Client: My target is a bacterial gamma-butyrobetaine hydroxylase-like N-terminal domain-containing protein: MDHFPTKISANRTNRILTIEWDDGHVSQYPFGLLRAACPCASCRGGHEYMRSEPDEEVFEVNLPESPATRMKKLEAVGSYAITIEWEDGHHFGIFNWHYLRKLCPCEICRPSK

The starting antibody Fv is: VH: QITLKESGPTLVKPTQTLTLTCTVSGFSLTKYDVHWIRQPPGKALEWLGVIKYDGRTGYNAAFMSRLTITKDNSKNQVVLTMNNMDPVDTATYYCARNIEYFSGIAYWGQGTLVTVSS VL: DIQMTQSPSSLSASVGDRVTITCKASQDVGEQLAWYQQKPGKAPKLLIYDTQQRFTGVPDRFSGSGYGTDFTFTISSLQPEDIATYFCQQYEKVPYTFGQGTKLEIK

In silico complex, binder last:
């Protein structure tokens, strides 16, 4: 079942992206997680992988605060995704709603393992 | 193309009830919130309230006792009802929508001036 | 309610000048702040949302910065068409209050 966002907001000081979904769920994504999970071709090893689900390893990565994890710009892409520009100039990842929902790190979406 | 248009009376007597209709086009009321905002002549904008995609409402407490926002999703209409109008309620009334998925209010109706006087 | 206070209330500047307008919130609003331009007889136009994000089609000369309670709106090189009143708005907490406005004129 696909879910659609109703509200998206970013807090650059707390370094959290928040998405409210149409089922009432709220996802909070640390910027380090979003950068580690960037779905673009260069980050995922080729164009054929751009829309895949997040690799489990992204939840294990502890990306430090740096220009690569500072959000510069956040834009909607049509009605199906967002794109994020980082302060290091990286802006190629298209985070569609399915990918973002699978990336949600909360205990409900990712029970303790 | 996203549009919003306010319609209703332009002159209301004190104590009467104002009813304004916002007719929307280019988006679904089941997916987006709609805000009502007013501006008294020469003064700051005042946020009145919101009706959310799921029908929940939020109101400015200063108006809550006399303000109701409803909608009909199939008619693409959002309705503002404000009871017990007073001359200080004279203002241009706007309905408006956020940008896609974010909270900035990008899409505004042209506004309708409502004058409250005897 | 969160009160939004703008400074200055009016401003006169020359074409090409850098213009700065500030907005102070009475409570922490994080980055939940927008800037609008309004010309007489017209609805407001969104310029900046979430403190620093330019809305589609907004020229690069418009920018925003800040966090928490202190926010700045800047026009890097004033153009004749920028004559307007500018408002900030917070949307952290209901009611989503607006600043009183800054009237910008070209001298």
């Amino acid at each position: 079942m696909d879910h659609f966002p109703t509200k998206i907001s970013a807090n650059r000081t707390n370094r959290i992206l928040t998405i409210e979904w149409d089922d009432g769920h709220v996802s909070q994504y640390p910027f380090g997680l979003l950068r580690a999970a960037c779905p673009c071709a260069s980050c995922r090893g080729g164009h054929e992988y751009m829309r895949s689900e997040p690799d489990e390893e992204v939840f294990e990565v502890n990306l430090p605060e740096s220009p690569a994890t500072r959000m510069k710009k956040l834009e909607a892409v049509g009605s199906y995704a967002i794109t994020i520009e980082w302060e290091d100039g990286h802006h190629f990842g298209i985070f569609n709603w399915h990918y973002l929902r699978k990336l949600c790190p909360c205990e409900i979406c990712r029970p303790s393992k | 193309q996203i549009t919003l248009k306010e319609s209703g009376p332009t002159l209301v007597k004190p104590t009467q009830t104002l009813t304004l209709t916002c007719t929307v086009s280019g988006f679904s009321l089941t997916k987006y919130d709609v805000h009502w905002i007013r501006q008294p002549p020469g003064k700051a904008l005042e946020w009145l309230g919101v009706i959310k995609y799921d029908g929940r409402t939020g109101y400015n407490a200063a108006f809550m006792s006399r303000l109701t926002i409803t909608k009909d999703n199939s008619k693409n209409q959002v309705v503002l009802t404000m009871n017990n109008m007073d001359p200080v309620d004279t203002a241009t009334y706007y309905c408006a929508r956020n940008i896609e998925y974010f909270s900035g209010i990008a899409y505004w109706g042209q506004g309708t001036l409502v004058t409250v006087s005897s | 309610d969160i009160q939004m206070t703008q400074s200055p209330s009016s401003l006169s500047a020359s074409v090409g000048d850098r213009v700065t307008i500030t907005c102070k919130a009475s409570q922490d609003v994080g980055e939940q702040l927008a800037w609008y331009q309004q010309k007489p007889g017209k609805a407001p136009k969104l310029l900046i949302y979430d403190t620093q994000q330019r809305f589609t089609g907004v020229p690069d000369r418009f920018s925003g910065s800040g966090y928490g309670t202190d926010f700045t709106f800047t026009i890097s090189s004033l153009q004749p068409e920028d004559i307007a009143t500018y408002f900030c708005q917070q949307y952290e907490k209901v009611p989503y209050t607006f600043g009183q406005g800054t009237k910008l004129e070209i001298k």

How does it sit?

Consultant: All structures and outcomes here are model predictions, untested by experiment. Numbering runs sequentially along each chain. In CDR-H3, heavy-chain Y101 nestles against target P5, I8, A76 and W97, pairs backbones with I8 and hydrogen-bonds to the S79 backbone. Heavy-chain F102 meets target I8 and L74, and heavy-chain Y53 rests on target T6.

Light-chain E31 forms a salt bridge with target R12, which light-chain Q52 also touches. Light-chain Y49 and Q53 hydrogen-bond to the target's L74 backbone.

Client: What's the binding verdict on the first trial, light-chain G30E?

Consultant: Unfavorable: weaker predicted binding. This CDR-L1 glycine has no lasting target contact, and the variant cannot be placed reliably. The loop may need glycine's flexibility.

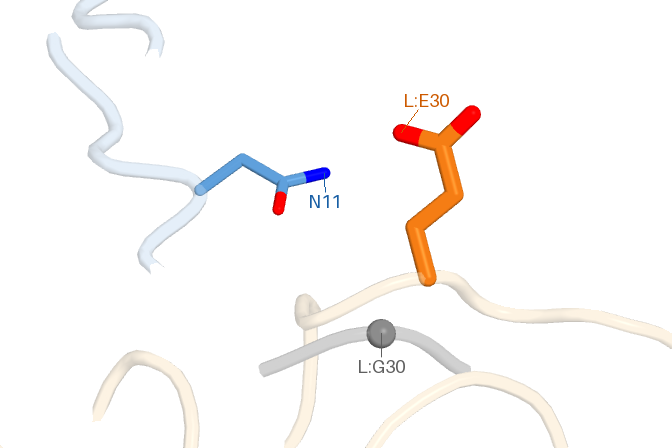
Light-chain G30E near target N11, with old side chains gray, new ones orange and target residues blue. Dashes in these pictures mark polar contacts in a single prediction; the discussion ignores those that don't recur across predictions.

Client: Do heavy-chain Y101N and light-chain Q53V make it a weaker binder?

Consultant: Yes, weaker in the prediction. The pose is uncertain, but asparagine lacks the packing ring and valine has no hydrogen-bonding side chain, so either could contribute.

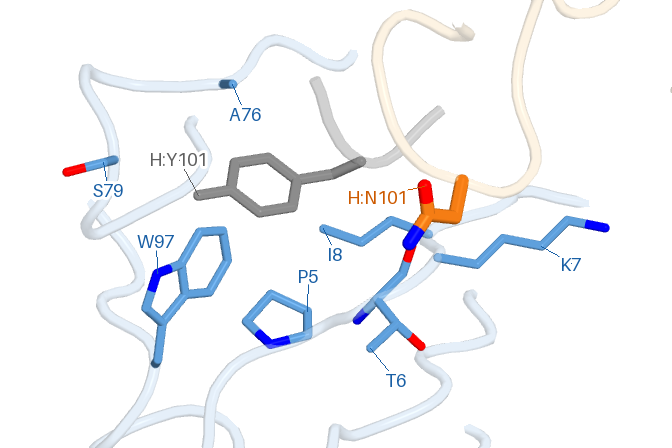
Heavy-chain Y101N, overlaid on the earlier pose, with target P5, I8 and W97.

Client: Are heavy-chain K52R and Y101F tolerated without loss of affinity?

Consultant: Yes, with predicted affinity about unchanged, though neither is kept. Phenylalanine preserves the packing and backbone pairing, suggesting that tyrosine's bond to target S79 is dispensable. Heavy-chain position 52 has no steady contact either way.

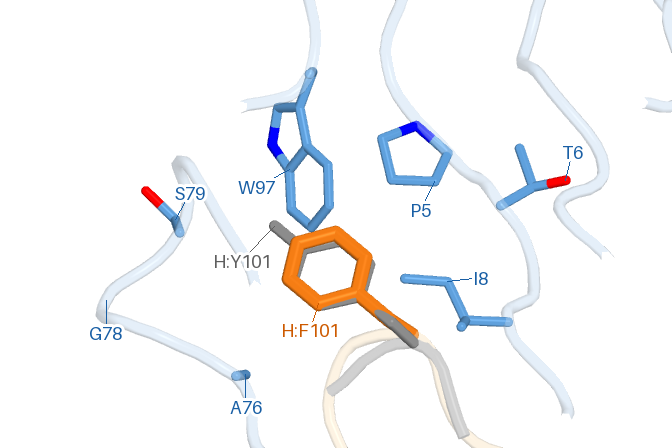
Heavy-chain Y101F among target I8, S79 and W97.

Client: Is heavy-chain K31E with light-chain G30E and Q53L an improvement?

Consultant: No, a predicted step backward, with no dependable pose. Of the three, only light-chain Q53 had steady contacts, at target K73 and L74, but G30E is already unfavorable alone.

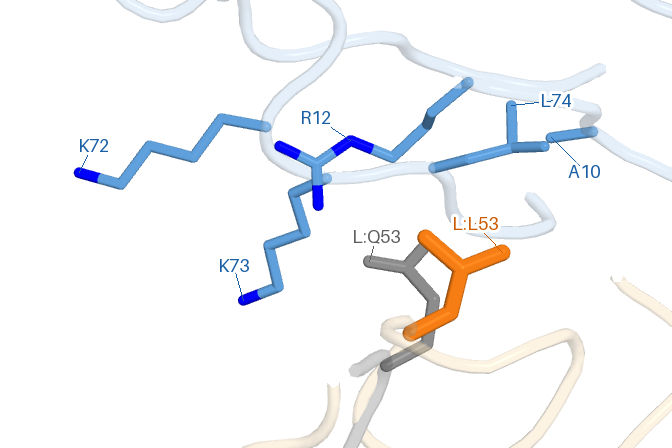
Light-chain Q53L near target K73 and L74.

Client: Do heavy-chain Y53F, I99Q and Y101F improve binding, or are they a liability?

Consultant: They improve predicted binding, giving the best design so far. Both rings retain their packing, and position 99 makes no steady contact. Light-chain E31 loses its salt bridge and light-chain Q53 its backbone bond, so the contacts don't explain the gain.

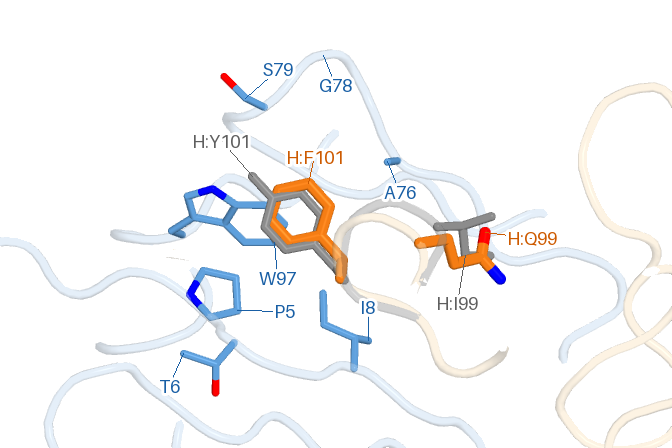
Heavy-chain Y101F and I99Q with target P5, I8 and W97.

Client: Weaker or stronger: heavy-chain F101Y with light-chain Q53E and E92N?

Consultant: Much weaker, as modelled, with no reliable placement. Light-chain Q53 only grazed target R12 and L74, and light-chain E92 had no steady partner. Tyrosine fitted earlier, which casts suspicion on the light-chain swaps.

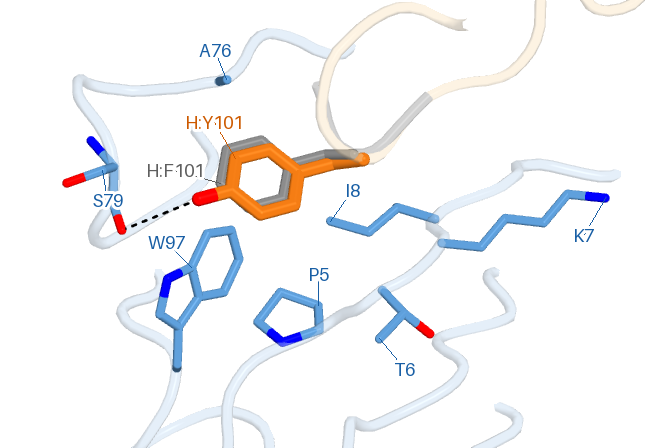
Heavy-chain F101Y beside target I8, S79 and W97.

Client: What's the verdict on heavy-chain F53Y and F101I?

Consultant: Very unfavorable: far weaker predicted binding, and an unresolved pose. F53Y restores a starting residue, so I suspect branched isoleucine cannot replace the flat ring against target I8 and W97.

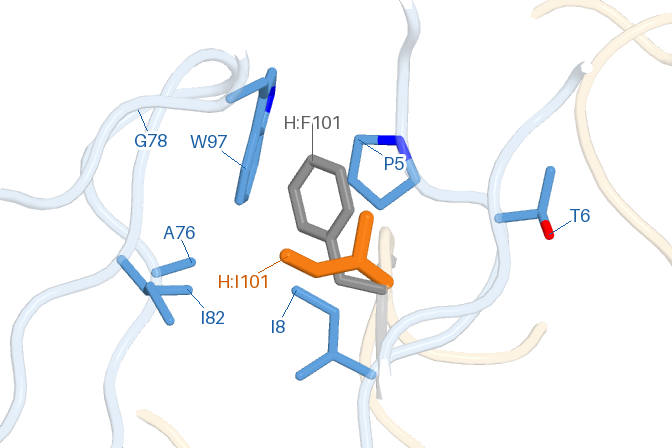
Heavy-chain F101I among target P5, I8 and W97.

Client: Do heavy-chain Y32I and R56K weaken binding?

Consultant: No, it is predicted to strengthen, and both are carried forward. Neither position steadily touches the target before or after, so any effect is presumably indirect.

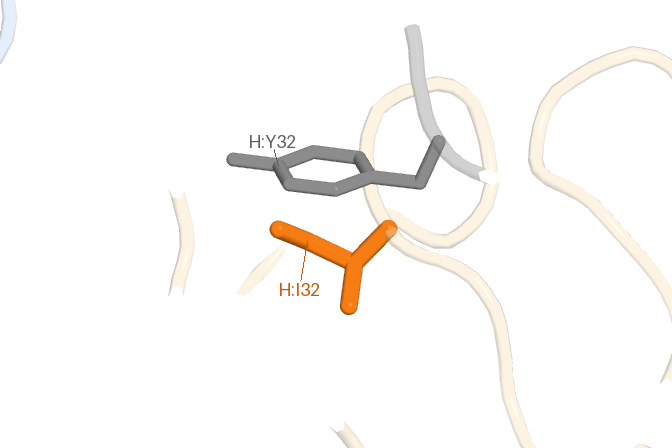
Heavy-chain Y32I, with no target residue close enough to draw.

Client: Is heavy-chain F102Y with light-chain E31N and T56Y tolerated?

Consultant: No, computed affinity drops sharply. Heavy-chain F102 lay against target I8, L74 and E75, light-chain E31 bonded to target N11, and light-chain T56 skimmed target E75. Burying a hydroxyl might be costly, but no trustworthy pose confirms that.

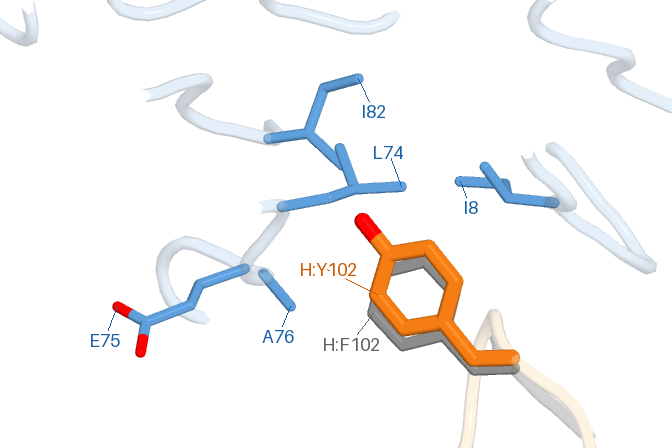
Heavy-chain F102Y, overlaid on the earlier pose, with target I8 and L74.

Client: Does heavy-chain E100R with light-chain Q52D beat the best design so far?

Consultant: No, predicted binding slips back. The aspartate turns packing against target R12 into a salt bridge, while heavy-chain position 100 still only brushes target T6 and S79. Those contacts leave the loss unexplained.

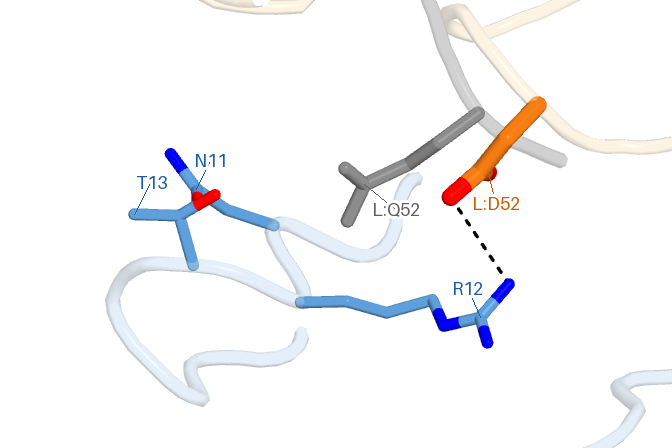
Light-chain Q52D beside target N11, R12 and T13.

Client: Are heavy-chain F102W and light-chain R54Y a help or a liability?

Consultant: A large predicted liability. Tryptophan additionally reaches target A76 and I82, and tyrosine removes a positive charge near target R12. Both look helpful, but the larger ring may crowd its site.

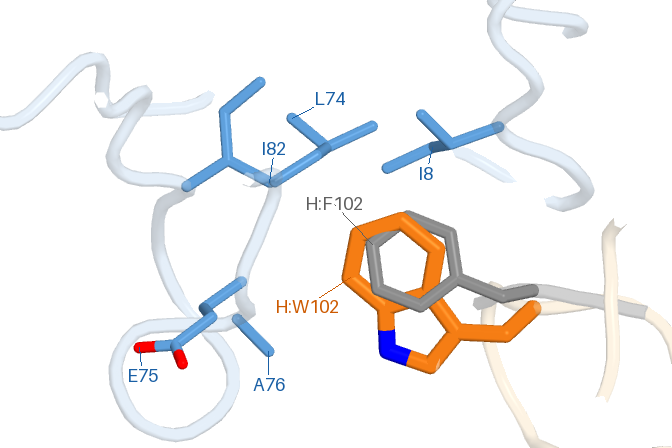
Heavy-chain F102W among target I8, L74 and I82.

Client: Weaker or stronger: light-chain Q52D alone?

Consultant: Neither, by prediction, and it isn't kept. Packing against target R12 dwindles to a glancing touch. This implicates heavy-chain E100R, alone or in combination, in the earlier pair's loss.

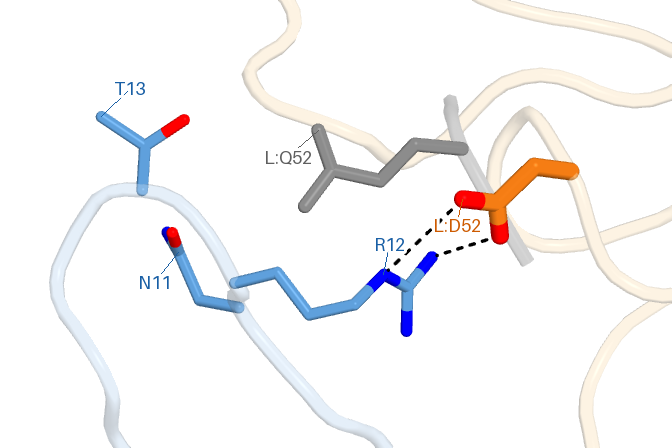
Light-chain Q52D near target R12.

Client: What's the verdict on heavy-chain F101L and F102E?

Consultant: Far weaker expected binding, with no settled pose. Both rings around target I8 disappear, and glutamate probably suits that largely nonpolar surface poorly.

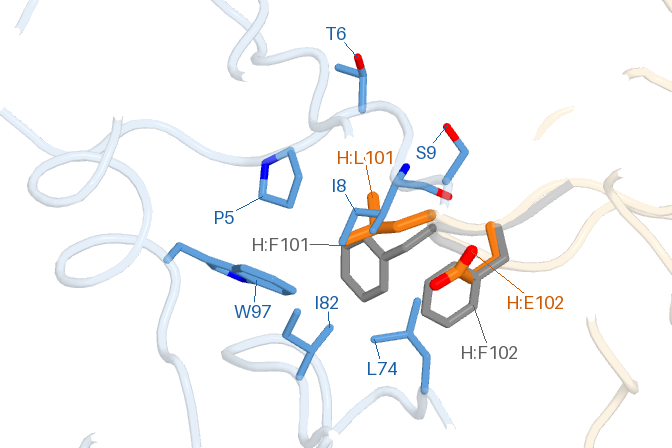
Heavy-chain F101L and F102E, overlaid on the earlier pose, with target I8, L74 and W97.

Client: Do heavy-chain F101L and light-chain T56S make a weaker binder?

Consultant: Yes, a far weaker one, as predicted. Leucine keeps the backbone bond to target I8 and adds T6, but loses A76 and S79. Serine gives up only a faint touch on target E75, so the missing ring is the likelier cause.

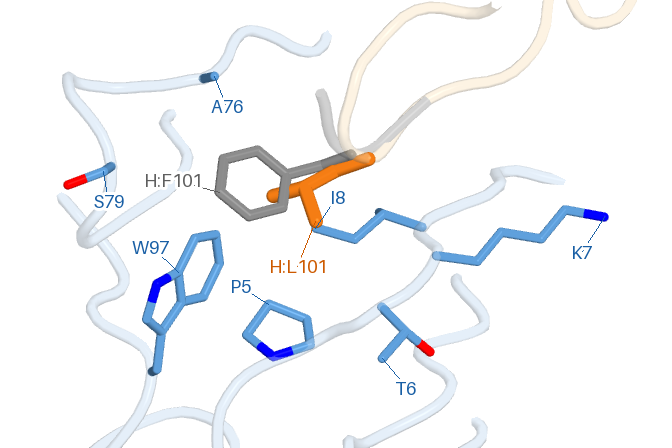
Heavy-chain F101L with target I8, A76 and S79.

Client: Is light-chain T51A tolerated?

Consultant: Yes, and modelled affinity even improves, so it stays. Neither residue contacts the target steadily, but light-chain D50 now meets target S9 and hydrogen-bonds to the A10 backbone, while light-chain Q52 bonds to target T13. A smaller side chain may let CDR-L2 settle closer.

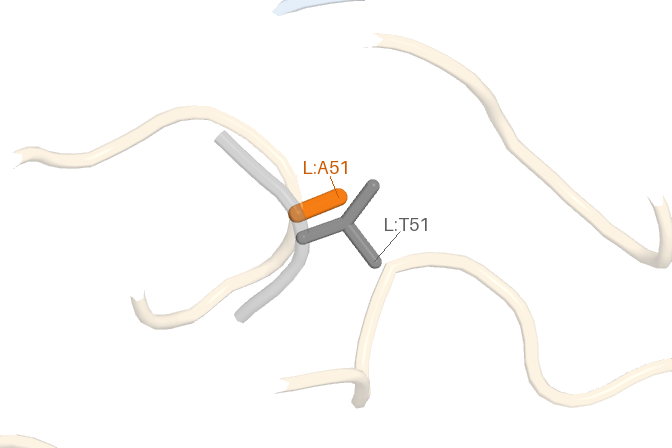
Light-chain T51A, with no target residue within drawing range.

Client: Is heavy-chain K52R with light-chain Q52D an improvement?

Consultant: No, a predicted setback. Heavy-chain position 52 still lacks a partner. Aspartate gains a salt bridge to target R12 but loses glutamine's hydrogen bonds to R12 and T13, and light-chain D50 and Q53 lose bonds too.

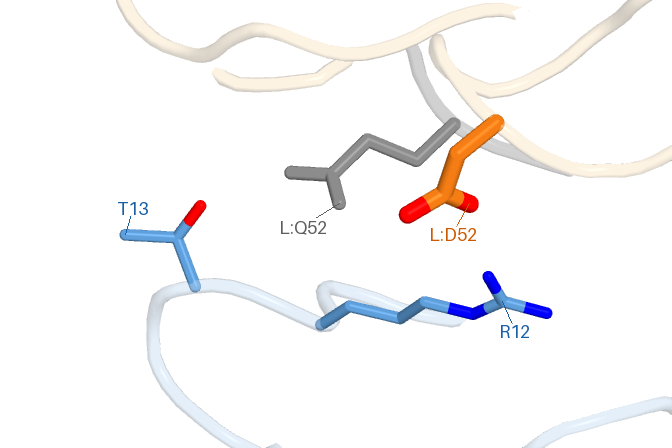
Light-chain Q52D with target R12 and T13.

Client: Does light-chain Q52D alone help now, or is it a liability?

Consultant: It's a liability for predicted binding. The salt bridge again replaces glutamine's bonds, and its neighbors lose contacts with target S9 and A10. A swap that was neutral before light-chain T51A now seems to have a network to disrupt.

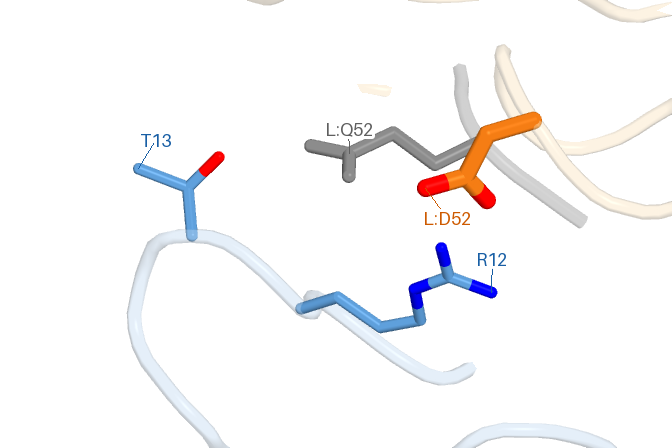
Light-chain Q52D alongside target R12 and T13.

Client: Weaker or stronger: heavy-chain F101M with light-chain E31L?

Consultant: Much weaker in the model, with the pose in doubt. Methionine lacks the ring, and leucine cannot reproduce glutamate's hydrogen bonds to target S9 and N11. Either could matter.

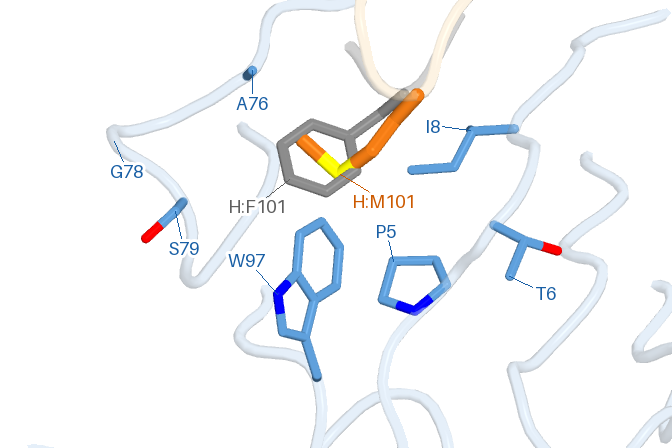
Heavy-chain F101M among target P5, I8 and W97.

Client: Which design is best overall?

Consultant: The one carrying heavy-chain Y32I, Y53F, R56K, I99Q and Y101F, plus light-chain T51A. It is predicted to bind far better than the start, with moderate confidence in its interface: VH: QITLKESGPTLVKPTQTLTLTCTVSGFSLTKIDVHWIRQPPGKALEWLGVIKFDGKTGYNAAFMSRLTITKDNSKNQVVLTMNNMDPVDTATYYCARNQEFFSGIAYWGQGTLVTVSS VL: DIQMTQSPSSLSASVGDRVTITCKASQDVGEQLAWYQQKPGKAPKLLIYDAQQRFTGVPDRFSGSGYGTDFTFTISSLQPEDIATYFCQQYEKVPYTFGQGTKLEIK

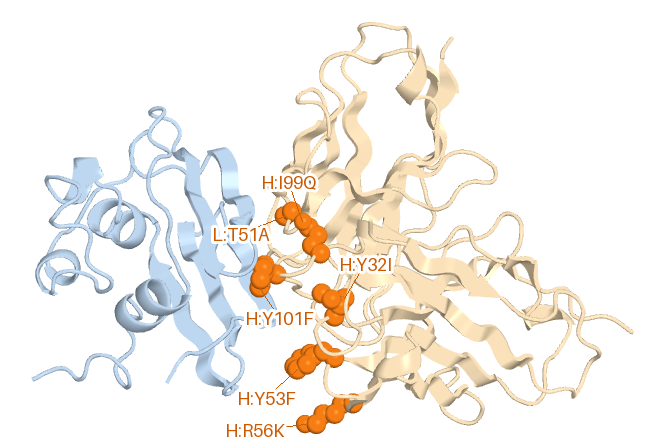
The final complex, with the target pale blue, the binder pale orange and changed side chains as orange spheres.

Client: What does this target want from a binder?

Consultant: The predictions favor phenylalanines at heavy-chain 101 and 102, covering target P5, I8, L74, A76 and W97, with a backbone bond to I8. Tyrosine also fits at 101, and a ring at heavy-chain 53 covers target T6.

Along target S9 to T13, they favor hydrogen bonding from light-chain E31, D50, Q52 and Q53, with a small alanine at light-chain 51.

They argue against glutamate at light-chain 30 and against trading light-chain Q52's hydrogen bonds for a salt bridge. Nonaromatic residues at heavy-chain 101 and replacements for heavy-chain F102 also look best avoided, though those always come with other swaps.